# Mutating a minibinder against YlxQ

The target is the putative ribosomal protein YlxQ from Bacillota.

Target sequence: MDNRKFLSMLGLAMKARKVVSGEVAVETAVKAGKAKLVIIAEDASENTKKNYRDMAHYYKVPVYEGVPKADLGLAIGKASRAAIAVLDDGFSKLILKGLSDKTMRE

Starting binder sequence: SEEELEELASEEERALVASLIRAIKENPDPSREIYEKLKEILIDQGYPDAVIELFERRFAEAVREYRRRRRRQ

A model of the two together, with the target as the first chain:
């Protein structure tokens, strides 16, 4: 998938106030049932990635791990981020479809 | 017709449109910029014309509802 389109969708979700970032905010959103997608930086430590994956799996929240920390931070107008959570089901579905649908050539 | 558009869109597609419109409406006002970019994404991802038209109509309705509330203040 083209990272520019993925990151643009994250920026749009942030503009719509449907993104939180940072360990505490992401954990809170997942545990409260507000997180609809967790994005974990591909260059986060293996322990960090495992912790987010295990938590998201327990709460039945999809996970994506295909972007560096710097790109995640840039997409939402912030410093590097190890993880973010998308809080809206519609945005989550669009992002996931864009990541998995190879027939769309995006 | 609006009824035909809703029948042409799948249940999942109708739910997607409703979710995106809800997200737009939960901001302080219905943002045209966010709407235009989401419509672009829906088109690029190959959603049928019926889904695009439904999204357009629901956004127009959201704008009218917002304007009605402001006029009554």
């Amino acid at each position: 998938m083209d990272n520019r389109k993925f990151l643009s969708m994250l920026g749009l979700a942030m503009k719509a106030r449907k993104v939180v970032s940072g360990e505490v905010a992401v954990e809170t959103a997942v545990k409260a049932g507000k997180a609809k997608l967790v994005i974990i930086a591909e260059d986060a430590s293996e322990n960090t990635k495992k912790n987010y994956r295990d938590m998201a799996h327990y709460y039945k929240v999809p996970v994506y791990e295909g972007v560096p920390k710097a790109d995640l931070g840039l997409a939402i107008g912030k410093a590097s981020r190890a993880a973010i959570a998308v809080l809206d089901d519609g945005f989550s579905k669009l992002i996931l479809k864009g990541l998995s649908d190879k027939t769309m050539r995006e | 017709s609006e009824e035909e558009l809703e029948e042409l869109a799948s249940e999942e597609e109708r739910a997607l449109v409703a979710s995106l419109i809800r997200a737009i409406k939960e901001n302080p006002d219905p943002s045209r910029e966010i709407y235009e970019k989401l419509k672009e994404i829906l088109i690029d991802q190959g959603y049928p014309d019926a889904v695009i038209e439904l999204f357009e109509r629901r956004f127009a309705e959201a704008v009218r509802e917002y304007r009605r509330r402001r006029r009554r203040q």

All structures and outcomes here are computed predictions, and none has been tested by experiment.

## Ile41Leu

The starting binder is the first parent sequence, meaning the best design so far. Its Ile41, in helix 3, rests against target Met9 and Leu94. The Ile41Leu variant is predicted to engage the target far less strongly than the parent, and is dropped. No reliable bound pose emerges. Leucine is just as large and similarly hydrophobic but branches farther from the backbone, so shape probably matters here.

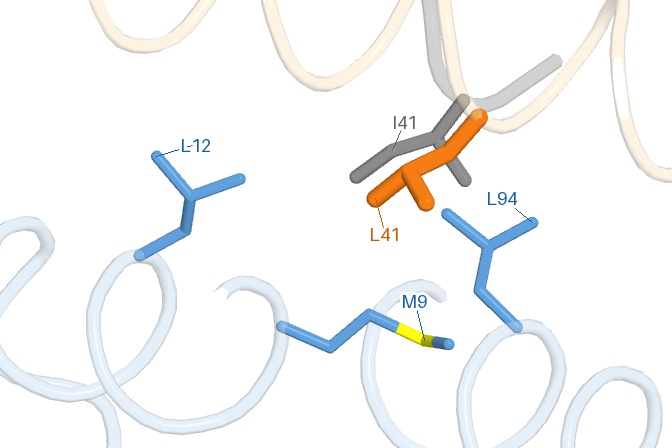
Ile41Leu near target Met9, Leu12 and Leu94, with the old side chain gray, the new one orange and target residues blue. The close-ups each come from a single predicted structure, whose polar contacts are dashed; some don't hold up in repeat predictions, and the text doesn't count them.

## Pro30Asp

Binder Pro30 sits in a loop and makes no lasting contact with the target. The computed verdict on Pro30Asp is a gain, and this variant becomes the parent sequence. Asp30 lies against target Lys15 and forms a salt bridge with it. Nearby, binder Asn27 gains a hydrogen bond to target Arg17, while binder Pro28 loses contact with that arginine. The new charge pair is the likely benefit, though removing proline may also let the loop settle differently.

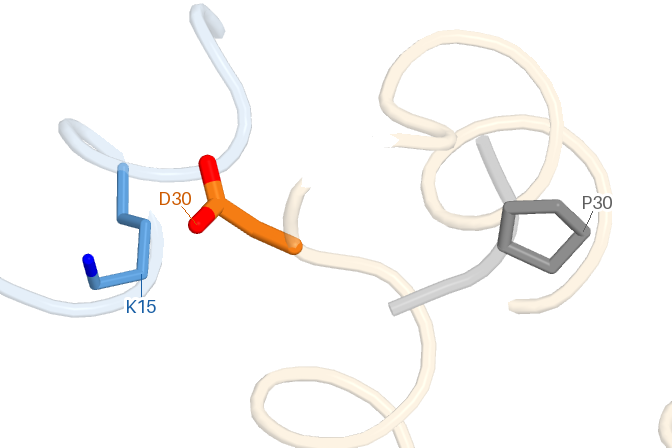
Pro30Asp beside target Lys15, with the old binder laid onto the new pose.

## Asp30Gln + Asp44Glu

Both binder aspartates form salt bridges, Asp30 from its loop to target Lys15 and Asp44 from helix 3 to target Lys5. Asp30Gln + Asp44Glu versus the parent sequence: predicted weaker, and not kept. Glu44 preserves its bridge, whereas neutral Gln30 touches target Lys15 without pairing with its charge. That loss is a plausible cause, although the two mutations are not separated here.

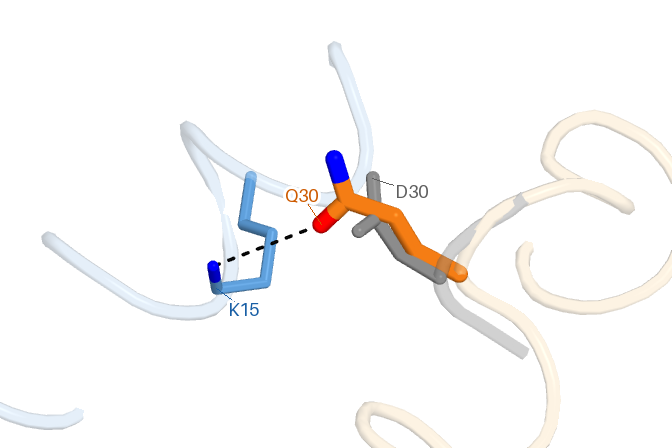
Asp30Gln beside target Lys15.

## Leu38Ser + Gln45Asn

In binder helix 3, Leu38 nestles against target Leu12 and Phe91, while Gln45 hydrogen-bonds to the backbone of target Leu94 and leans on target Lys97. This variant is predicted to bind much less strongly than the parent sequence, which stands. The binder cannot be placed with confidence. Serine would take away hydrophobic bulk and asparagine may be too short for the backbone bond, so either could be responsible.

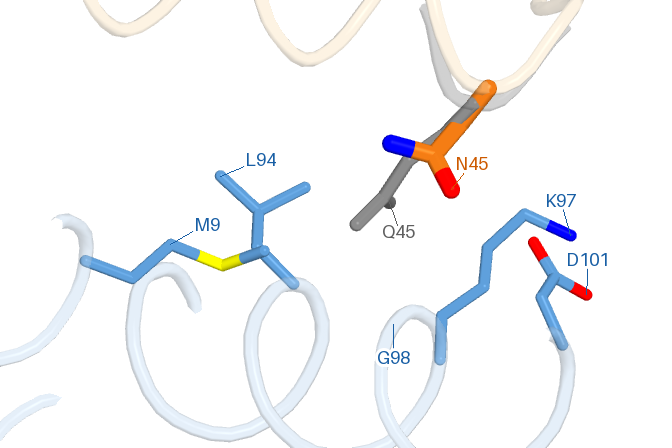
Gln45Asn laid onto the parent's pose, near target Met9, Leu94, Lys97 and Gly98.

## Ser19Lys + Ile41Thr

Binder Ser19, in helix 2, hydrogen-bonds to target Asp88 and the backbone of target Gly90. Binder Ile41 contacts target Met9 and Leu94. The computed verdict on the pair is a loss, so neither is kept. Lys19 trades the hydrogen bonds for a salt bridge with target Asp89, but approaches the like charge of target Lys93. Thr41 retains both partners, perhaps because it branches near the backbone as isoleucine does. Lost bonds, repulsion and threonine's smaller nonpolar surface may all contribute.

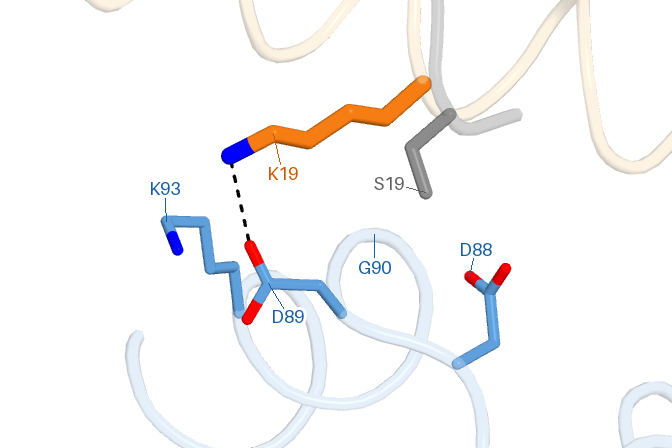
Ser19Lys with target Asp88, Asp89, Gly90 and Lys93.

## Ser10Thr + Asp44Glu

Binder Ser10 is a loop residue with no consistent target partner, and binder Asp44 pairs with target Lys5. Ser10Thr + Asp44Glu versus the parent sequence: about equivalent in predicted binding, so the parent stays. Thr10 finds no partner either, and Glu44 keeps the salt bridge. Position 44 seems to accept either acid, which points to Asp30Gln as the cause of the earlier loss with Asp30Gln + Asp44Glu.

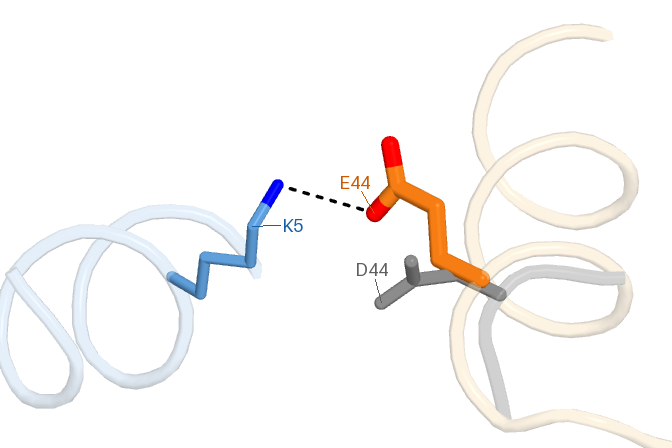
Asp44Glu beside target Lys5.

## Asn27Gln + Gln45Asp

Binder loop residue Asn27 touches target Ala16 and hydrogen-bonds to its backbone and to target Arg17. Binder Gln45 reaches the target's Leu94 backbone and Lys97. The variant is predicted to engage far less strongly than the parent sequence and is set aside. Gln27 still touches both partners but loses the backbone bond. Asp45 gives up the glutamine's contacts for a salt bridge with target Lys5, and binder Ile41 comes away from target Leu94. The new charge pair apparently cannot repay these losses.

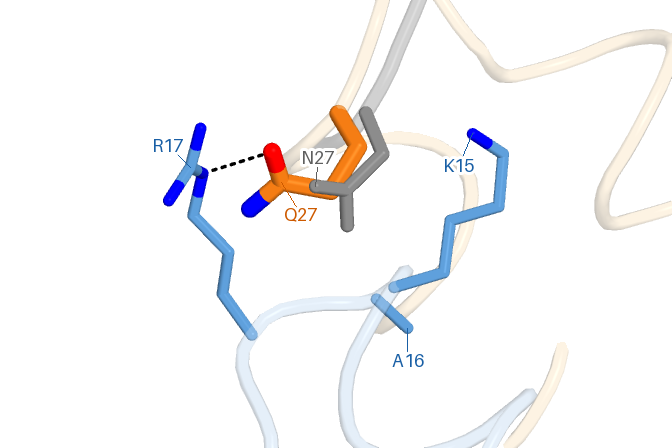
Asn27Gln with target Lys15, Ala16 and Arg17.

## Leu20His + Ile34Lys

Binder Leu20, in helix 2, covers target Gly90 and Leu94. Binder Ile34, in helix 3, meets target Leu12, Lys15 and Ala16. The computed verdict is a large loss, and the parent sequence is unchanged. No dependable complex is predicted. Both mutations put polar groups into largely nonpolar packing, where shedding water is probably costly, and Lys34 may also repel target Lys15.

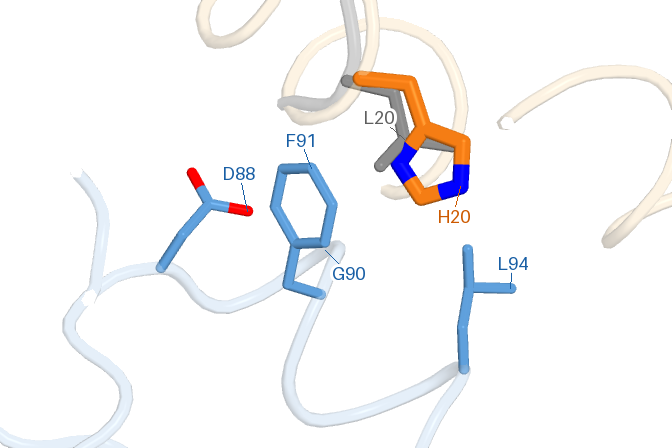
Leu20His laid onto the parent's pose, near target Asp88, Gly90, Phe91 and Leu94.

## Gln45Tyr

Binder Gln45, which bonds to the target's Leu94 backbone and touches its Lys97, now changes alone. Gln45Tyr versus the parent sequence: predicted weaker, so glutamine stays. Tyr45 keeps the hydrogen bond and spreads over target Leu94, Lys97 and Gly98. Binder Ala23 picks up target Phe91, but binder Ile41 loses target Leu94. The ring may gain its extra contacts at the expense of its neighbor's fit.

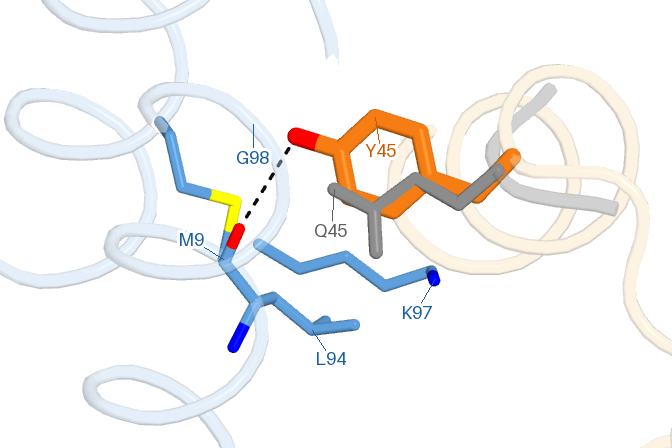
Gln45Tyr with target Met9, Leu94, Lys97 and Gly98.

## Asn27Met + Gln45Asp

Binder Asn27 and Gln45 each hydrogen-bond to the target backbone, at Ala16 and Leu94 respectively. This variant is expected to bind far less strongly than the parent sequence and is discarded. Its pose is too uncertain to assign contacts. Methionine cannot reproduce an amide's hydrogen bonds, and aspartate is short and has no side-chain donor. Both pairs containing Gln45Asp fare badly, but both also replace Asn27, so the blame cannot be divided.

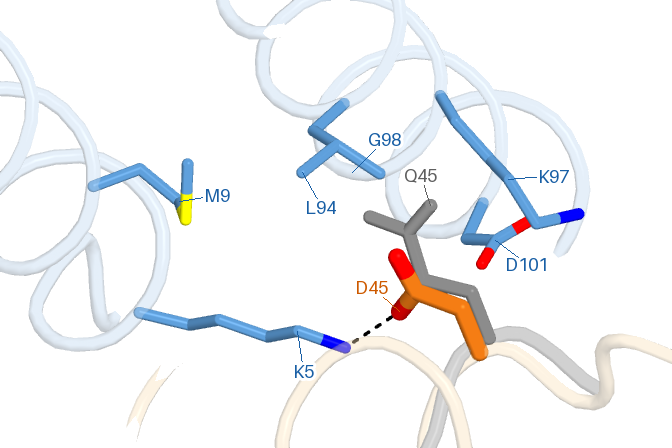
Gln45Asp with target residues including Lys5, Met9, Leu94 and Lys97.

## Leu16Ile + Glu33Asn

Binder Leu16, in helix 2, lies across target Gly90, Lys93 and Leu94. Binder Glu33, in helix 3, runs alongside target Lys15 and forms a salt bridge with it. The computed verdict is a large loss, and neither mutation is kept. Ile16 reaches only target Lys93, and Asn33 merely grazes target Lys15. Binder Leu20 gains target Phe91, but binder Asp30 and Ile41 no longer pack against target Lys15 and Leu94, respectively. Altered branching and a missing charge may loosen two regions at once.

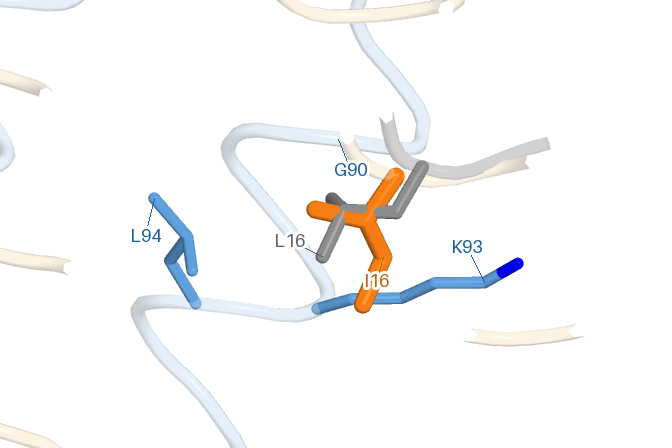
Leu16Ile with target Gly90, Lys93 and Leu94.

## Ser19Asn + Glu26Pro

In binder helix 2, Ser19 hydrogen-bonds to target Asp88 and Gly90, and Glu26 forms a salt bridge with target Lys18. Ser19Asn + Glu26Pro versus the parent sequence: predicted weaker, and not adopted. Asn19 only brushes the target, and Pro26 has no stable partner. Binder Asn27 loses its hold on target Ala16 and Arg17, although binder Ala23 gains target Phe91. Asparagine may fit poorly in serine's place, while proline removes a charge and could distort the adjoining loop.

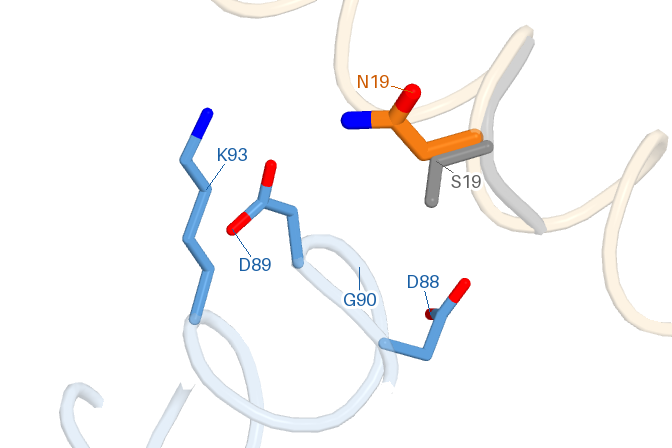
Ser19Asn with target Asp88, Asp89, Gly90 and Lys93.

## Tyr47Asn

Binder Tyr47, in a loop, rests on target Leu94 and Lys97. The Tyr47Asn variant is predicted to engage far less strongly than the parent sequence, so tyrosine stays. Asn47 makes no lasting contact, and the binder shifts. Binder Glu12 now pairs with target Lys97 but nears the like charge of target Asp101. Binder Leu16 loses target Gly90, and binder Ser19 loses its hydrogen bonds. The ring probably helps hold the whole binder in position.

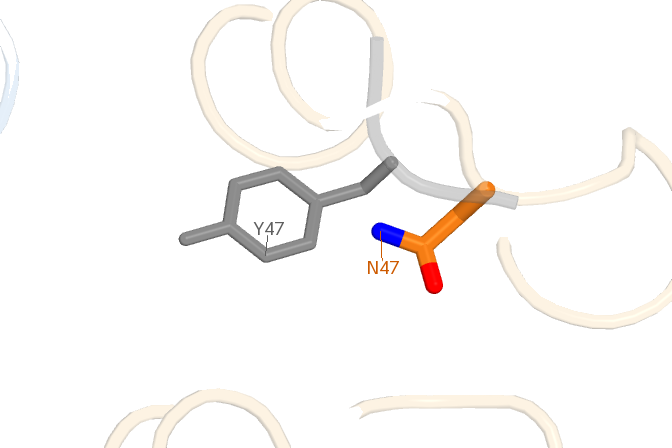
Tyr47Asn, with the old binder laid onto the new pose.

## Leu16Ile + Ile34Met

Binder Leu16 contacts target Gly90, Lys93 and Leu94, and binder Ile34 contacts target Leu12, Lys15 and Ala16. The computed verdict is a loss, and the parent sequence stands. Each new side chain keeps only its lysine contact. Binder Leu20 and Ala23 gain target Phe91, among other rearrangements, while binder Asn27 loses its bond to the target's Ala16 backbone. Both replacements are hydrophobic, so a mismatch in shape is the likelier problem.

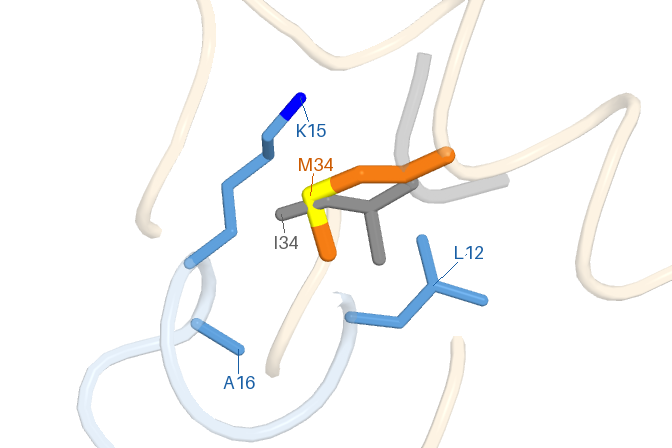
Ile34Met with target Leu12, Lys15 and Ala16.

## Leu38Tyr

Binder Leu38 sits in helix 3 against target Leu12 and Phe91. Leu38Tyr versus the parent sequence: predicted far weaker, and dropped. No convincing bound arrangement appears. A large, rigid ring with a polar hydroxyl probably does not fit this nonpolar site. Alongside the earlier pair containing Leu38Ser, this suggests a preference for something close to leucine in size.

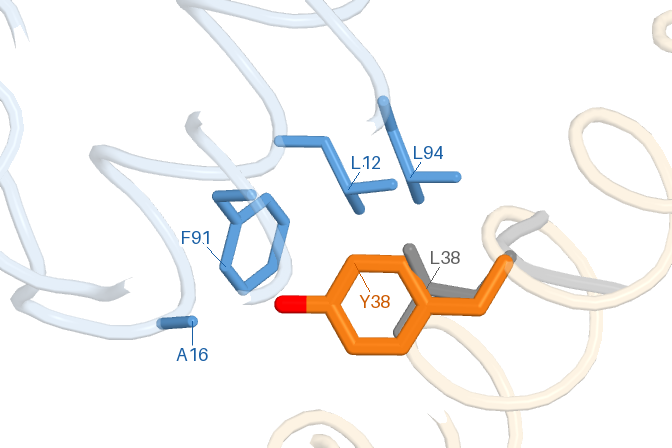
Leu38Tyr laid onto the parent's pose, near target Leu12, Ala16, Phe91 and Leu94.

## Tyr47Thr

Binder Tyr47, the loop residue covering target Leu94 and Lys97, now becomes threonine. The variant is predicted to bind much less strongly than the parent sequence and is not kept. Its placement on the target is unresolved. Like asparagine, threonine presumably lacks the reach and broad surface needed to cover the leucine and the lysine's hydrocarbon stem.

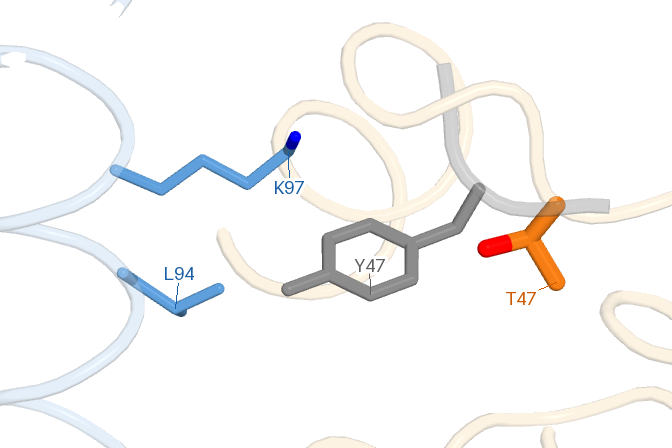
Tyr47Thr laid onto the parent's pose, near target Leu94 and Lys97.

## Ala9Met + Lys37Arg

Binder Ala9 lies in a loop with no regular target contact, while binder Lys37, in helix 3, leans on target Leu12. The computed verdict is a gain, and both mutations enter the parent sequence. Arg37 keeps the leucine contact and adds a hydrogen bond to target Ser8, though binder Ile34 loses target Lys15. Met9 finds no consistent partner. Arginine's longer reach and additional donors offer the likelier explanation, but neither mutation is tested alone.

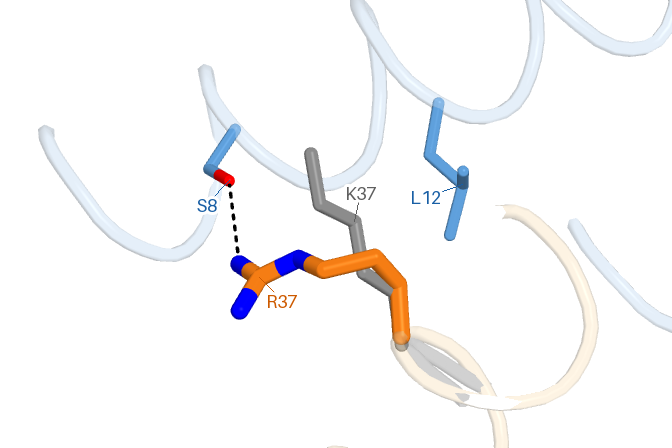
Lys37Arg with target Ser8 and Leu12.

## Leu38Phe + Gln45Asn

Binder Leu38 still meets target Leu12 and Phe91, and binder Gln45 still holds the target's Leu94 backbone and touches its Lys97. Leu38Phe + Gln45Asn versus the new parent sequence: predicted far weaker, and discarded. There is no trustworthy pose to inspect. Crowding at position 38 and insufficient reach at position 45 would each fit the earlier variants.

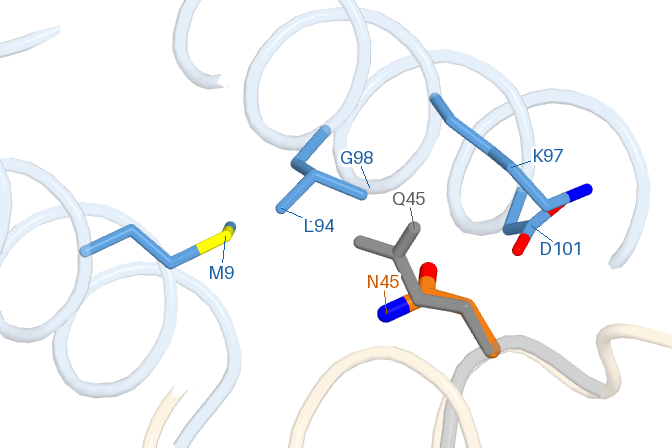
Gln45Asn laid onto the parent's pose, near target Met9, Leu94, Lys97 and Gly98.

## The resulting design and what the predictions favor

The best design carries Ala9Met + Pro30Asp + Lys37Arg. It is predicted to bind far better than the starting binder, with a confidently modelled interface.

Final binder sequence: SEEELEELMSEEERALVASLIRAIKENPDDSREIYERLKEILIDQGYPDAVIELFERRFAEAVREYRRRRRRQ

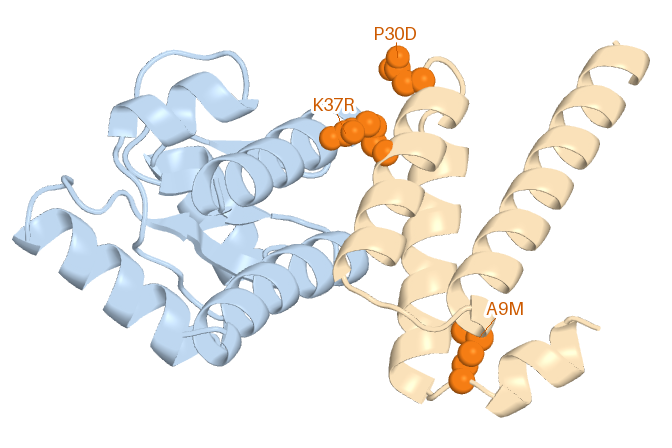
The whole final complex, with the target pale blue, the binder pale orange and side chains that differ from the start as orange spheres.

The predictions favor a closely fitted hydrophobic center. Binder Leu16 and Leu20 cover target Gly90 and Leu94, while binder Ile34, Leu38 and Ile41 together meet target Met9, Leu12, Ala16, Phe91 and Leu94. Single mutations give the clearest evidence, favoring leucine over tyrosine at binder position 38, isoleucine over leucine at 41, and tyrosine over small polar residues at 47, against target Leu94 and Lys97.

Around that center, the predictions favor acids at binder positions 26, 30, 33 and 44, facing target Lys18, Lys15 and Lys5, although in the final model Asp30 touches its lysine without a clear salt bridge. They also favor keeping small Ser19 and the amides Asn27 and Gln45 on the binder, all bonded to the target backbone, with arginine at position 37 reaching target Ser8. Much of this evidence comes from paired mutations and is less certain.

The changes to avoid, by these predictions, are those that put polar groups or different shapes into the hydrophobic center, remove acids facing the target's lysines, or trade backbone hydrogen bonds and existing packing for a new contact.